Reading the interface between a minibinder and a nucleotidyltransferase

The starting design is a helical minibinder of 91 residues that rests its first and third helices against a nucleotidyltransferase from Phnomibacter. Every structure and change in binding described here is a computational prediction, and none has been measured.

Target sequence: MHPIIDNNKKAIIELCKQHGIASLCVFGSVLRNDFGPESDVDFLVSYVPDQSQLEKFDAFLSLKNNLEHLLKRDVDLLDAESIDNKYLRFFINQEKQLLYGEA

Starting binder sequence: SNLSELISNSIKEIILRAVQNAIQNVIKEQEEEEEEEEELKLDEKRLEKSLRKTYKDVLEEVKDEIEDEEAFKQAFRNIKKWLVKQYYLRQ

The two are predicted to dock like this:
């Protein structure tokens, strides 16, 4: 896995534990050879159940900002439960790598 | 942390509801118009106009409760982007 993830894996996991995250996967260019200096880091996130919309928003924003600070990159967090297009879901599921929790 | 953390939870709830309603109203208007095939895509300009009006309406509602309008603007923008992204992912 790219060093930007491997070198920060423990810190990423700790952020997940602090933000009510059920699972976190990485996907996209960071797993491929087209990852460059300007590339975003793409994560697929699931939240623990029974959170209000405000709780999910606060967790999303805080996690995104902390990951961007940690990785010194723009971060895109996609909510796994919001992806209803089955072709997009299938594509992400084929390439994603689990970092925290259960896939 | 960022400036949006200075905004109270009650104000954030008002923003969440107002933005959600604005998005749903645009979706409803476009679903009624989808009988004309040339308007199958979400009209981003209509959505942007609706959300700009929503911003002004919410700010007027809560302006006596906020001390930092830039913090309010940032909170609104962050909630707006988050909710709009969720809608596009469901499509």
């Amino acid at each position: 896995m790219h060093p930007i993830i491997d070198n920060n894996k423990k810190a990423i996991i700790e952020l997940c534990k602090q933000h009510g995250i059920a699972s976190l996967c990485v996907f996209g260019s960071v797993l491929r050879n087209d990852f460059g200096p300007e590339s975003d880091v793409d994560f697929l996130v699931s939240y623990v159940p029974d959170q209000s919309q405000l709780e999910k928003f606060d967790a999303f924003l805080s996690l995104k900002n902390n990951l961007e600070h940690l990785l010194k990159r723009d971060v895109d967090l996609l909510d796994a439960e919001s992806i209803d297009n089955k072709y997009l879901r299938f594509f992400i599921n084929q390439e994603k790598q689990l970092l925290y929790g259960e896939a | 942390s960022n400036l949006s953390e200075l905004i109270s939870n009650s104000i954030k709830e008002i923003i969440l509801r107002a933005v959600q309603n604005a998005i749903q109203n645009v979706i409803k208007e476009q679903e009624e118009e989808e009988e004309e095939e040339e308007e199958l895509k979400l009209d981003e300009k209509r959505l942007e106009k609706s959300l700009r009006k929503t911003y002004k309406d919410v700010l007027e509602e809560v302006k006596d409760e906020i001390e930092d309008e830039e913090a309010f603007k940032q909170a609104f923008r962050n909630i707006k982007k988050w909710l709009v992204k969720q809608y596009y992912l469901r499509q």

On the binder's first helix, Asn9, Lys12, Glu13 and Leu16 gather around target Leu54, and Lys12 forms a salt bridge with target Asp58. On the third helix, Asn78 lies against target Phe57 and Leu61, Ile79 meets the same Phe57, and Trp82 spreads over target Gln53, Lys56, Phe57 and Phe60. Binder Lys85 pairs with target Asp76. Near the end of the binder, Leu89 nestles against target Leu78, Ser82 and Ile83, and Arg90 pairs with target Asp84. These two binder residues also make backbone hydrogen bonds, to target Asp84 and Ser82 respectively.

Each mutant is built on the best design so far, the incumbent, and compared with it. Every swap is in the binder.

When Ser4 to Asn, Glu38 to Gly, Asn78 to Glu and Lys85 to Gln are applied, contact with the target is predicted to strengthen. Glu78 keeps the contacts with target Phe57 and Leu61, loop residue 4 shifts its light touch from target Leu61 to Asp58, and residue 38 stays off the interface. Gln85 gives up the salt bridge and only brushes target Leu77 and Leu78. These contacts do not explain the gain, and no single swap can claim it. All four carry forward in the new incumbent.

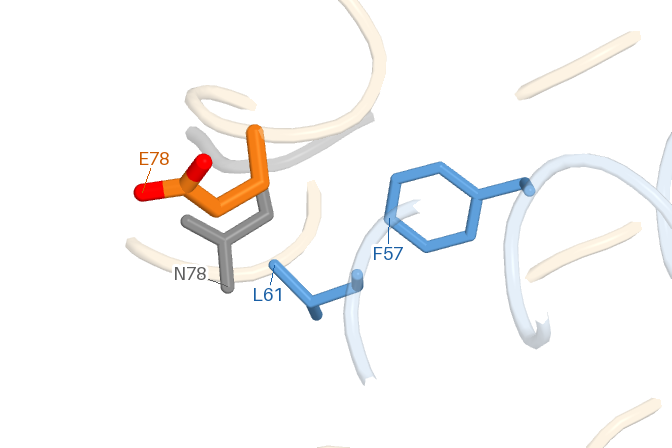
Asn78 to Glu is shown beside target Phe57 and Leu61, with the old side chain gray, the new one orange and target residues blue. The close-ups each come from a single predicted structure, whose polar contacts are dashed; some don't hold up in repeat predictions, and the text doesn't count them.

With Leu3 to Tyr and Trp82 to Phe, the modelled interface is far worse than the incumbent's. Tyr3 rests on target Leu61, which leucine only grazes, and Phe82 still reaches target Lys56, Phe57 and Phe60. Keeping the same neighbours need not mean keeping the same fit, however. Phenylalanine offers less surface than tryptophan's double ring, which may account for the loss.

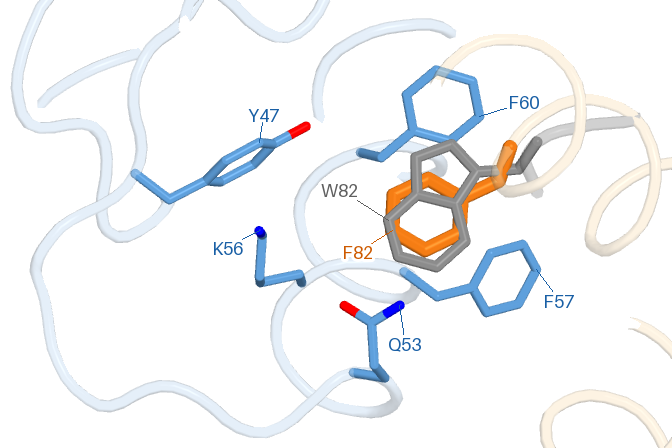
Trp82 to Phe is shown among target Gln53, Lys56, Phe57 and Phe60.

The mutant carrying Lys81 to Phe and Trp82 to Phe is predicted to bind much less strongly than the incumbent. Position 81, previously without a steady partner, now leans on target Phe60, and binder Gln85 gains hydrogen bonds to the backbone of target Leu77 and Asp79. Phe82 again keeps the tryptophan's neighbours. An extra aromatic ring next door apparently cannot stand in for the larger one at position 82.

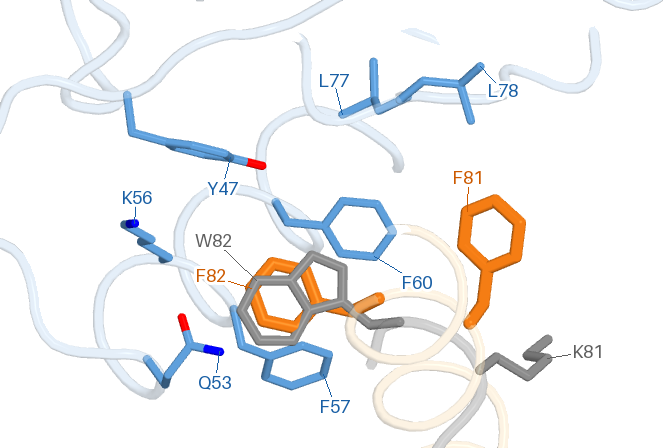
Lys81 to Phe and Trp82 to Phe are shown with target residues including Lys56, Phe57 and Phe60.

If Glu5 to Ala and Asp68 to Ser are made, binding is expected to be comparable. Both positions lie in loops and have no lasting contact with the target before or after, so their negative charges seem to matter little. The incumbent stays, and neither swap is kept.

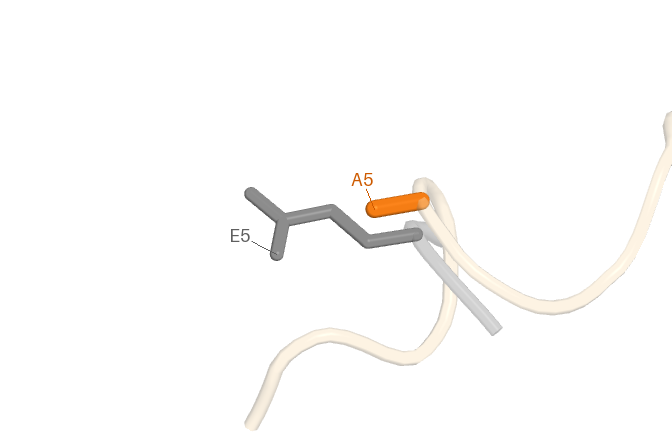
Glu5 to Ala is shown with no target residue near enough to draw.

The predicted affinity conferred by Gln20 to Met, Leu83 to Phe, Leu89 to Ile and Arg90 to Gln trails the incumbent's by a wide margin. Binder Gln20 and Leu83 only skim target Gln53, whereas Leu89 and Arg90 hold the target stretch from Ser82 to Asp84. The mutant cannot be placed reliably, so its contacts are unknown. Isoleucine branches closer to the backbone than leucine and might disturb that hold, though any of the swaps could contribute.

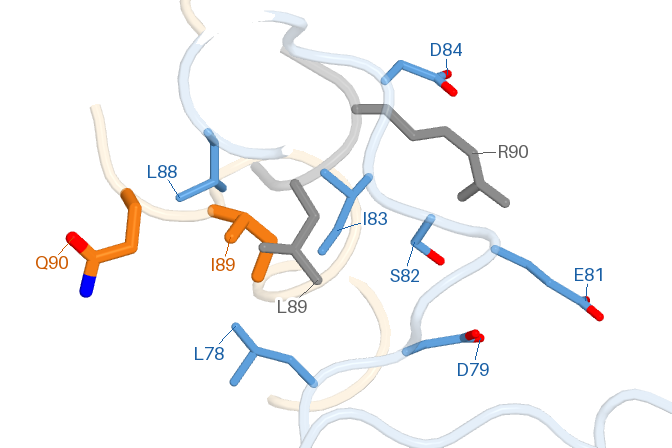
Leu89 to Ile and Arg90 to Gln are laid onto the incumbent's pose near target Leu78, Ser82, Ile83 and Asp84.

When Leu16 to Phe and Arg90 to Ala are applied, predicted binding weakens sharply. Phe16 reaches beyond target Leu54 to Gln53 and Phe57, while binder Asn9 loses its contact with that leucine. Ala90 keeps the backbone hydrogen bond to target Ser82, which needs no particular side chain, but loses arginine's packing against Ser82 and Asp84. Either that loss or crowding along the first helix could be responsible.

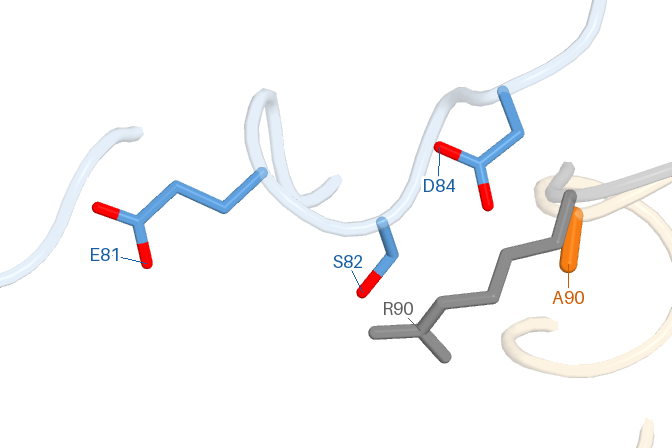
Arg90 to Ala is shown beside target Glu81, Ser82 and Asp84.

For Ile66 to Val with Trp82 to Phe, the computed interface is much poorer than the incumbent's. Loop residue 66 has no steady target contact in either form, and Phe82 remains against target Lys56, Phe57 and Phe60. Binder Lys81 also comes near target Lys64, where like charges may repel. The smaller ring is again the main suspect, although an effect of Val66 on the binder's fold cannot be excluded.

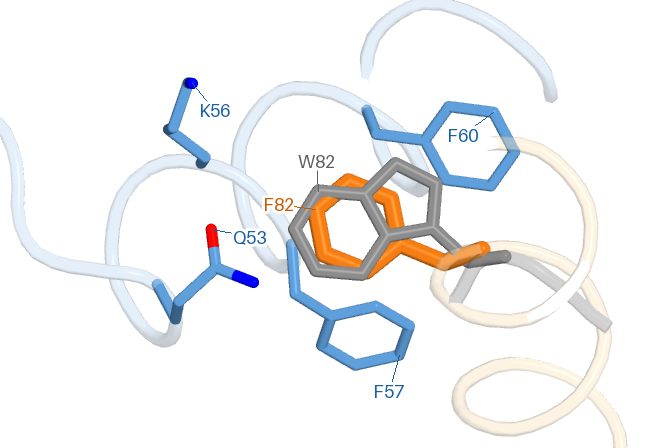
Trp82 to Phe is shown against target Gln53, Lys56, Phe57 and Phe60.

The mutant with Lys12 to Tyr, Ile79 to Met, Trp82 to Tyr and Gln85 to Ala is expected to bind far more weakly than the incumbent. No trustworthy arrangement of the complex emerges, leaving only the old contacts as a guide. Tyrosine cannot reproduce the salt bridge from Lys12 to target Asp58, and the swaps at 79 and 82 both alter side chains that cover target Phe57. Gln85 has little contact to lose.

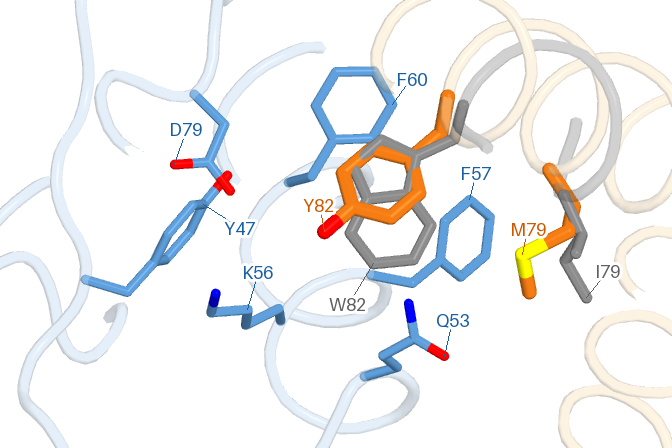
Trp82 to Tyr and Ile79 to Met are shown with target residues including Lys56, Phe57 and Phe60.

If Gln20 to Glu, Ile66 to Val, Trp82 to Phe and Gln85 to Lys are made, binding is predicted to be poorer. Glu20 turns a faint contact with target Gln53 into a hydrogen bond, and Lys85 recovers the salt bridge to target Asp76 while lying along Leu78. Phe82 keeps its usual neighbours and Val66 stays clear of the target, but binder Gln91 loses a backbone hydrogen bond to target Asn85. The drop is milder than in the earlier Phe82 mutants, so the new polar contacts may partly compensate.

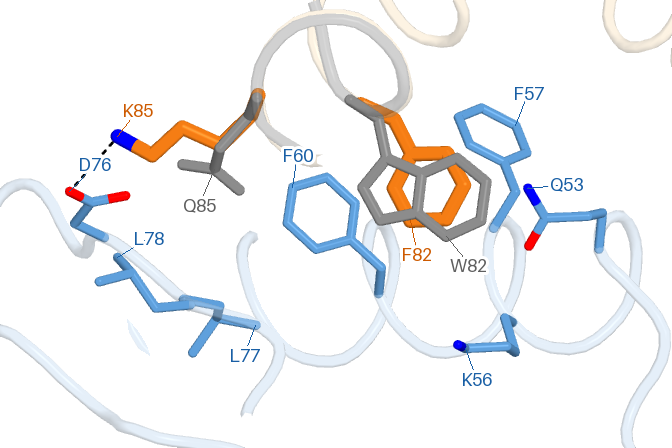
Trp82 to Phe and Gln85 to Lys are shown with target residues including Phe57, Phe60, Asp76 and Leu78.

The computed affinity with Asn9 to Met, Glu13 to Trp, Glu78 to Ile and Leu89 to Met falls far below the incumbent's. The replaced residues span the interface, with 9 and 13 on target Leu54, 78 on target Phe57 and Leu61, and 89 on target Leu78, Ser82 and Ile83. The mutant's placement is too uncertain to assign blame. Adding hydrophobic side chains opposite a hydrophobic surface evidently does not ensure a fit.

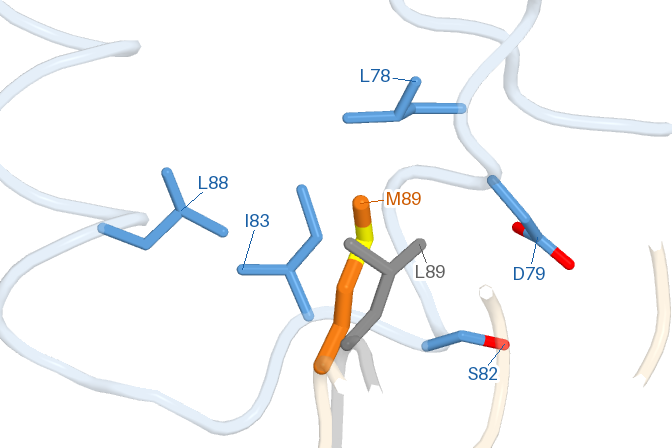
Leu89 to Met is shown near target Leu78, Ser82, Ile83 and Leu88.

When Ile79 to Leu and Arg90 to Gly are applied, contact with the target is expected to weaken greatly. Leu79 still meets target Phe57. Gly90, like alanine before it, keeps only the backbone hydrogen bond to target Ser82, and its binder neighbours loosen too: Leu89 leaves target Ser82, and Gln91 loses its bond to target Asn85. Glycine's flexibility and lack of a side chain may unsettle the helix end, though Leu79 could share the blame.

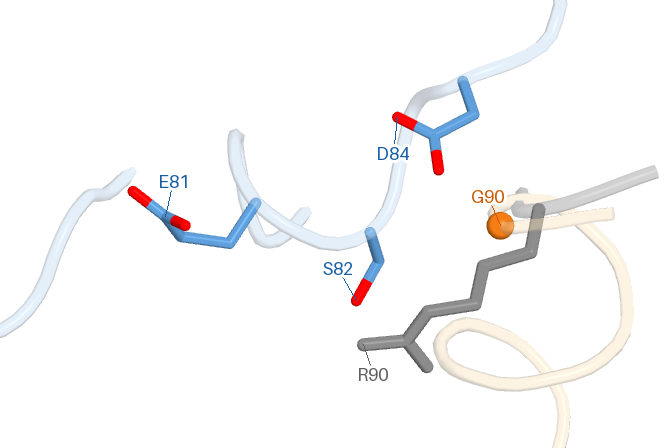
Arg90 to Gly is shown beside target Glu81, Ser82 and Asp84.

With Asn4 to Arg, Lys12 to Glu, Glu78 to Leu and Leu89 to Ser, the modelled interface is far worse than the incumbent's. This mutant lacks a dependable position on the target, so explanations are tentative. Glu12 would put a negative charge where lysine pairs with target Asp58, and a small, polar Ser89 would leave target Leu78 and Ile83 less covered.

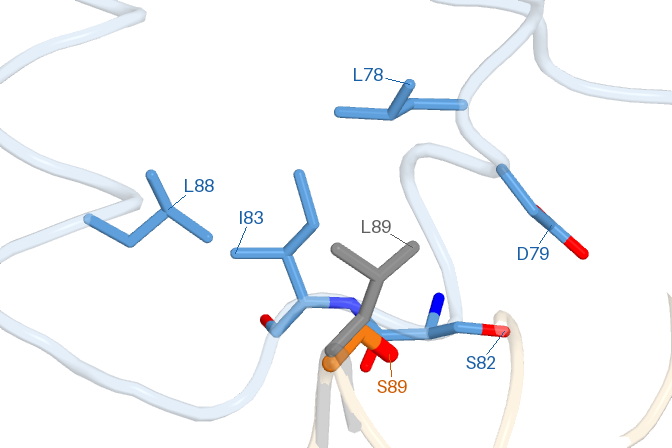
Leu89 to Ser is laid onto the incumbent's pose near target Leu78, Ser82 and Ile83.

The mutant carrying Lys12 to Arg and Arg90 to Glu is predicted to bind much less strongly than the incumbent. Its contacts cannot be assigned with confidence. Arg12 preserves the positive charge facing target Asp58, whereas Glu90 reverses the charge beside target Asp84. Repulsion there is the more plausible cause, but the two swaps are not tested apart.

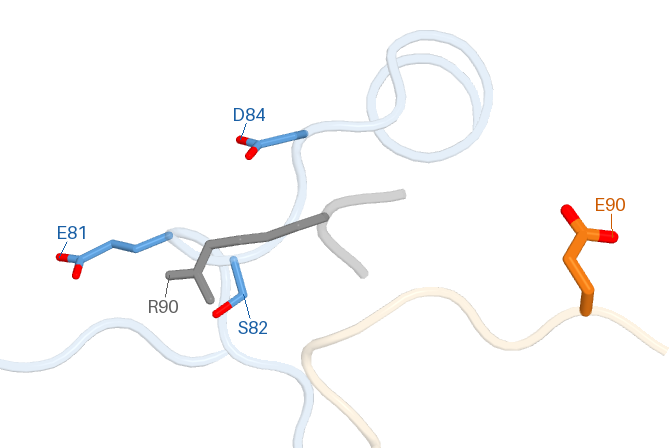
Arg90 to Glu is laid onto the incumbent's pose near target Glu81, Ser82 and Asp84.

If Asn4 to Tyr, Asn9 to Ile, Leu89 to Glu and Gln91 to His are made, binding is expected to be far poorer. Tyr4 settles against target Phe57, Asp58 and Leu61 and hydrogen bonds to Asp58, but Ile9 only grazes target Leu54 and His91 loses the bond to target Asn85. Glu89 keeps its backbone bond yet leaves target Ile83, and binder Arg90 slips off target Asp84. A charge in leucine's largely hydrophobic seat may outweigh whatever Tyr4 adds.

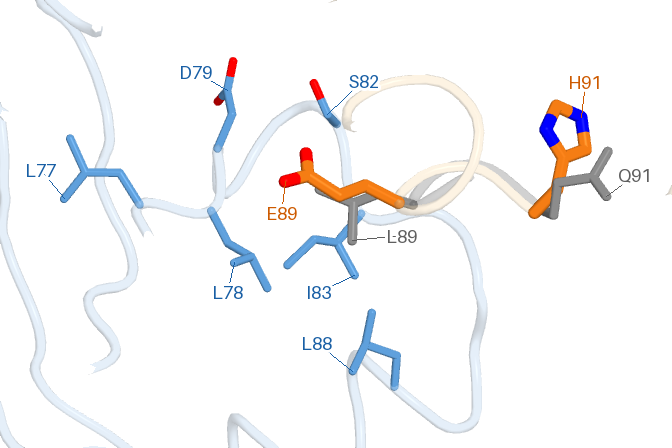
Leu89 to Glu and Gln91 to His are shown with target residues including Leu78, Ser82 and Ile83.

The predicted affinity conferred by Leu3 to Tyr and Ala75 to Val exceeds the incumbent's. Tyr3 turns a glancing contact with target Leu61 into a firm one, and Val75, on the third helix, just reaches target Phe57, where alanine has no steady contact. Binder Asn4 now hydrogen bonds to target Asp58 and rests on Leu61, while binder Leu16 adds target Gln53. Fuller coverage of this target helix may explain the gain, which also points to Phe82 as the trouble in the earlier Tyr3 mutant. Both swaps carry forward in the new incumbent.

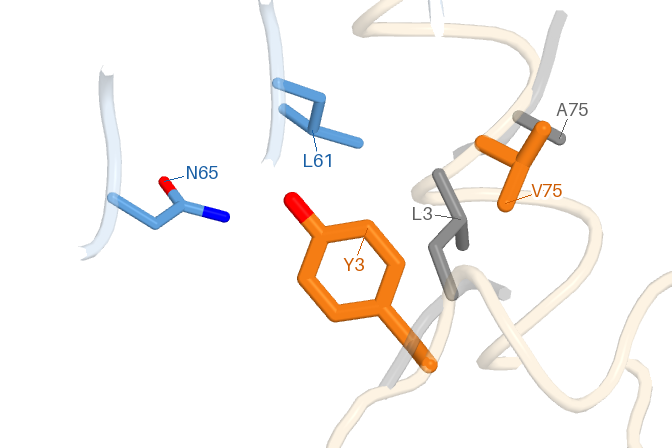
Leu3 to Tyr and Ala75 to Val are shown with target Leu61 and Asn65.

When Tyr3 to Leu, Glu78 to Lys, Trp82 to Phe and Gln85 to Lys are applied, computed binding weakens sharply. Leu3 lets go of target Leu61, and Phe82 misses target Gln53, which tryptophan reaches in this incumbent. Lys78 stays on target Phe57 and Leu61, and Lys85 restores the salt bridge to target Asp76, apparently without offsetting the other changes. None of these swaps is kept.

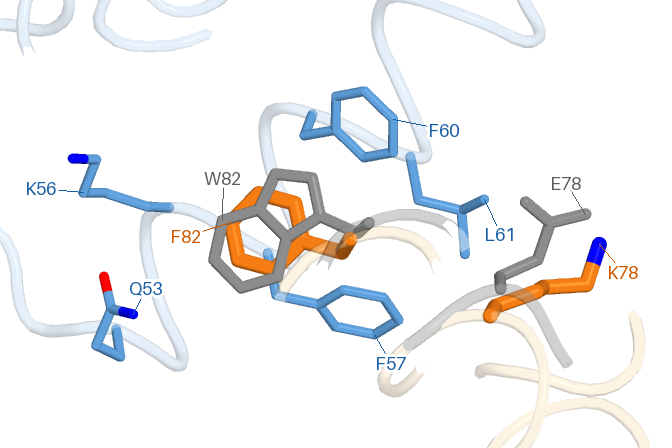
Trp82 to Phe and Glu78 to Lys are shown with target Gln53, Lys56, Phe57, Phe60 and Leu61.

The best design overall carries Leu3 to Tyr, Ser4 to Asn, Glu38 to Gly, Ala75 to Val, Asn78 to Glu and Lys85 to Gln. It is predicted to bind better than the start, with a confidently modelled interface.

Final binder sequence: SNYNELISNSIKEIILRAVQNAIQNVIKEQEEEEEEEGELKLDEKRLEKSLRKTYKDVLEEVKDEIEDEEAFKQVFREIKKWLVQQYYLRQ

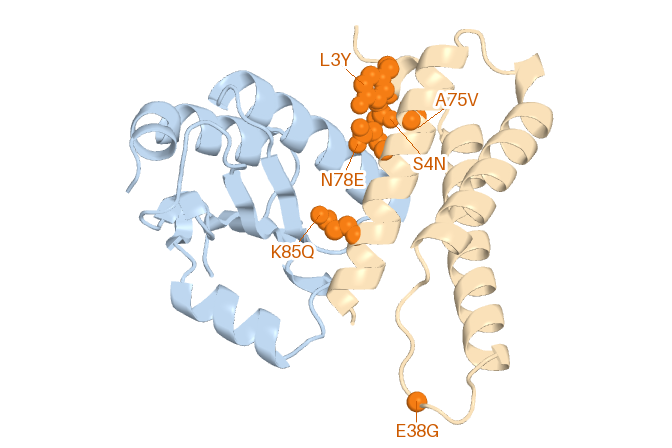
The whole final complex is shown with the target pale blue, the binder pale orange and the side chains that differ from the start as orange spheres.

Against this target, the predictions favor a binder that holds two patches. On the target helix bearing Phe57 and Phe60, they favor tryptophan at binder position 82, supported by Glu78 and Ile79, with Asn9, Glu13 and Leu16 around target Leu54 and a positive Lys12 facing target Asp58. An aromatic Tyr3 and a polar Asn4 extend this patch over target Leu61. At the second patch, they favor a hydrophobic Leu89 against target Leu78 and Ile83 and a long, positive Arg90 beside target Ser82 and Asp84. The salt bridge from binder position 85 appears dispensable.

Because the swaps always come in groups, each preference is an inference. Still, every mutant that replaces binder Trp82, Leu89 or Arg90 is predicted to lose ground. The predictions therefore favor keeping those three and building at the rim, while avoiding a smaller ring at 82, a polar or differently shaped side chain at 89, and a shorter or acidic one at 90.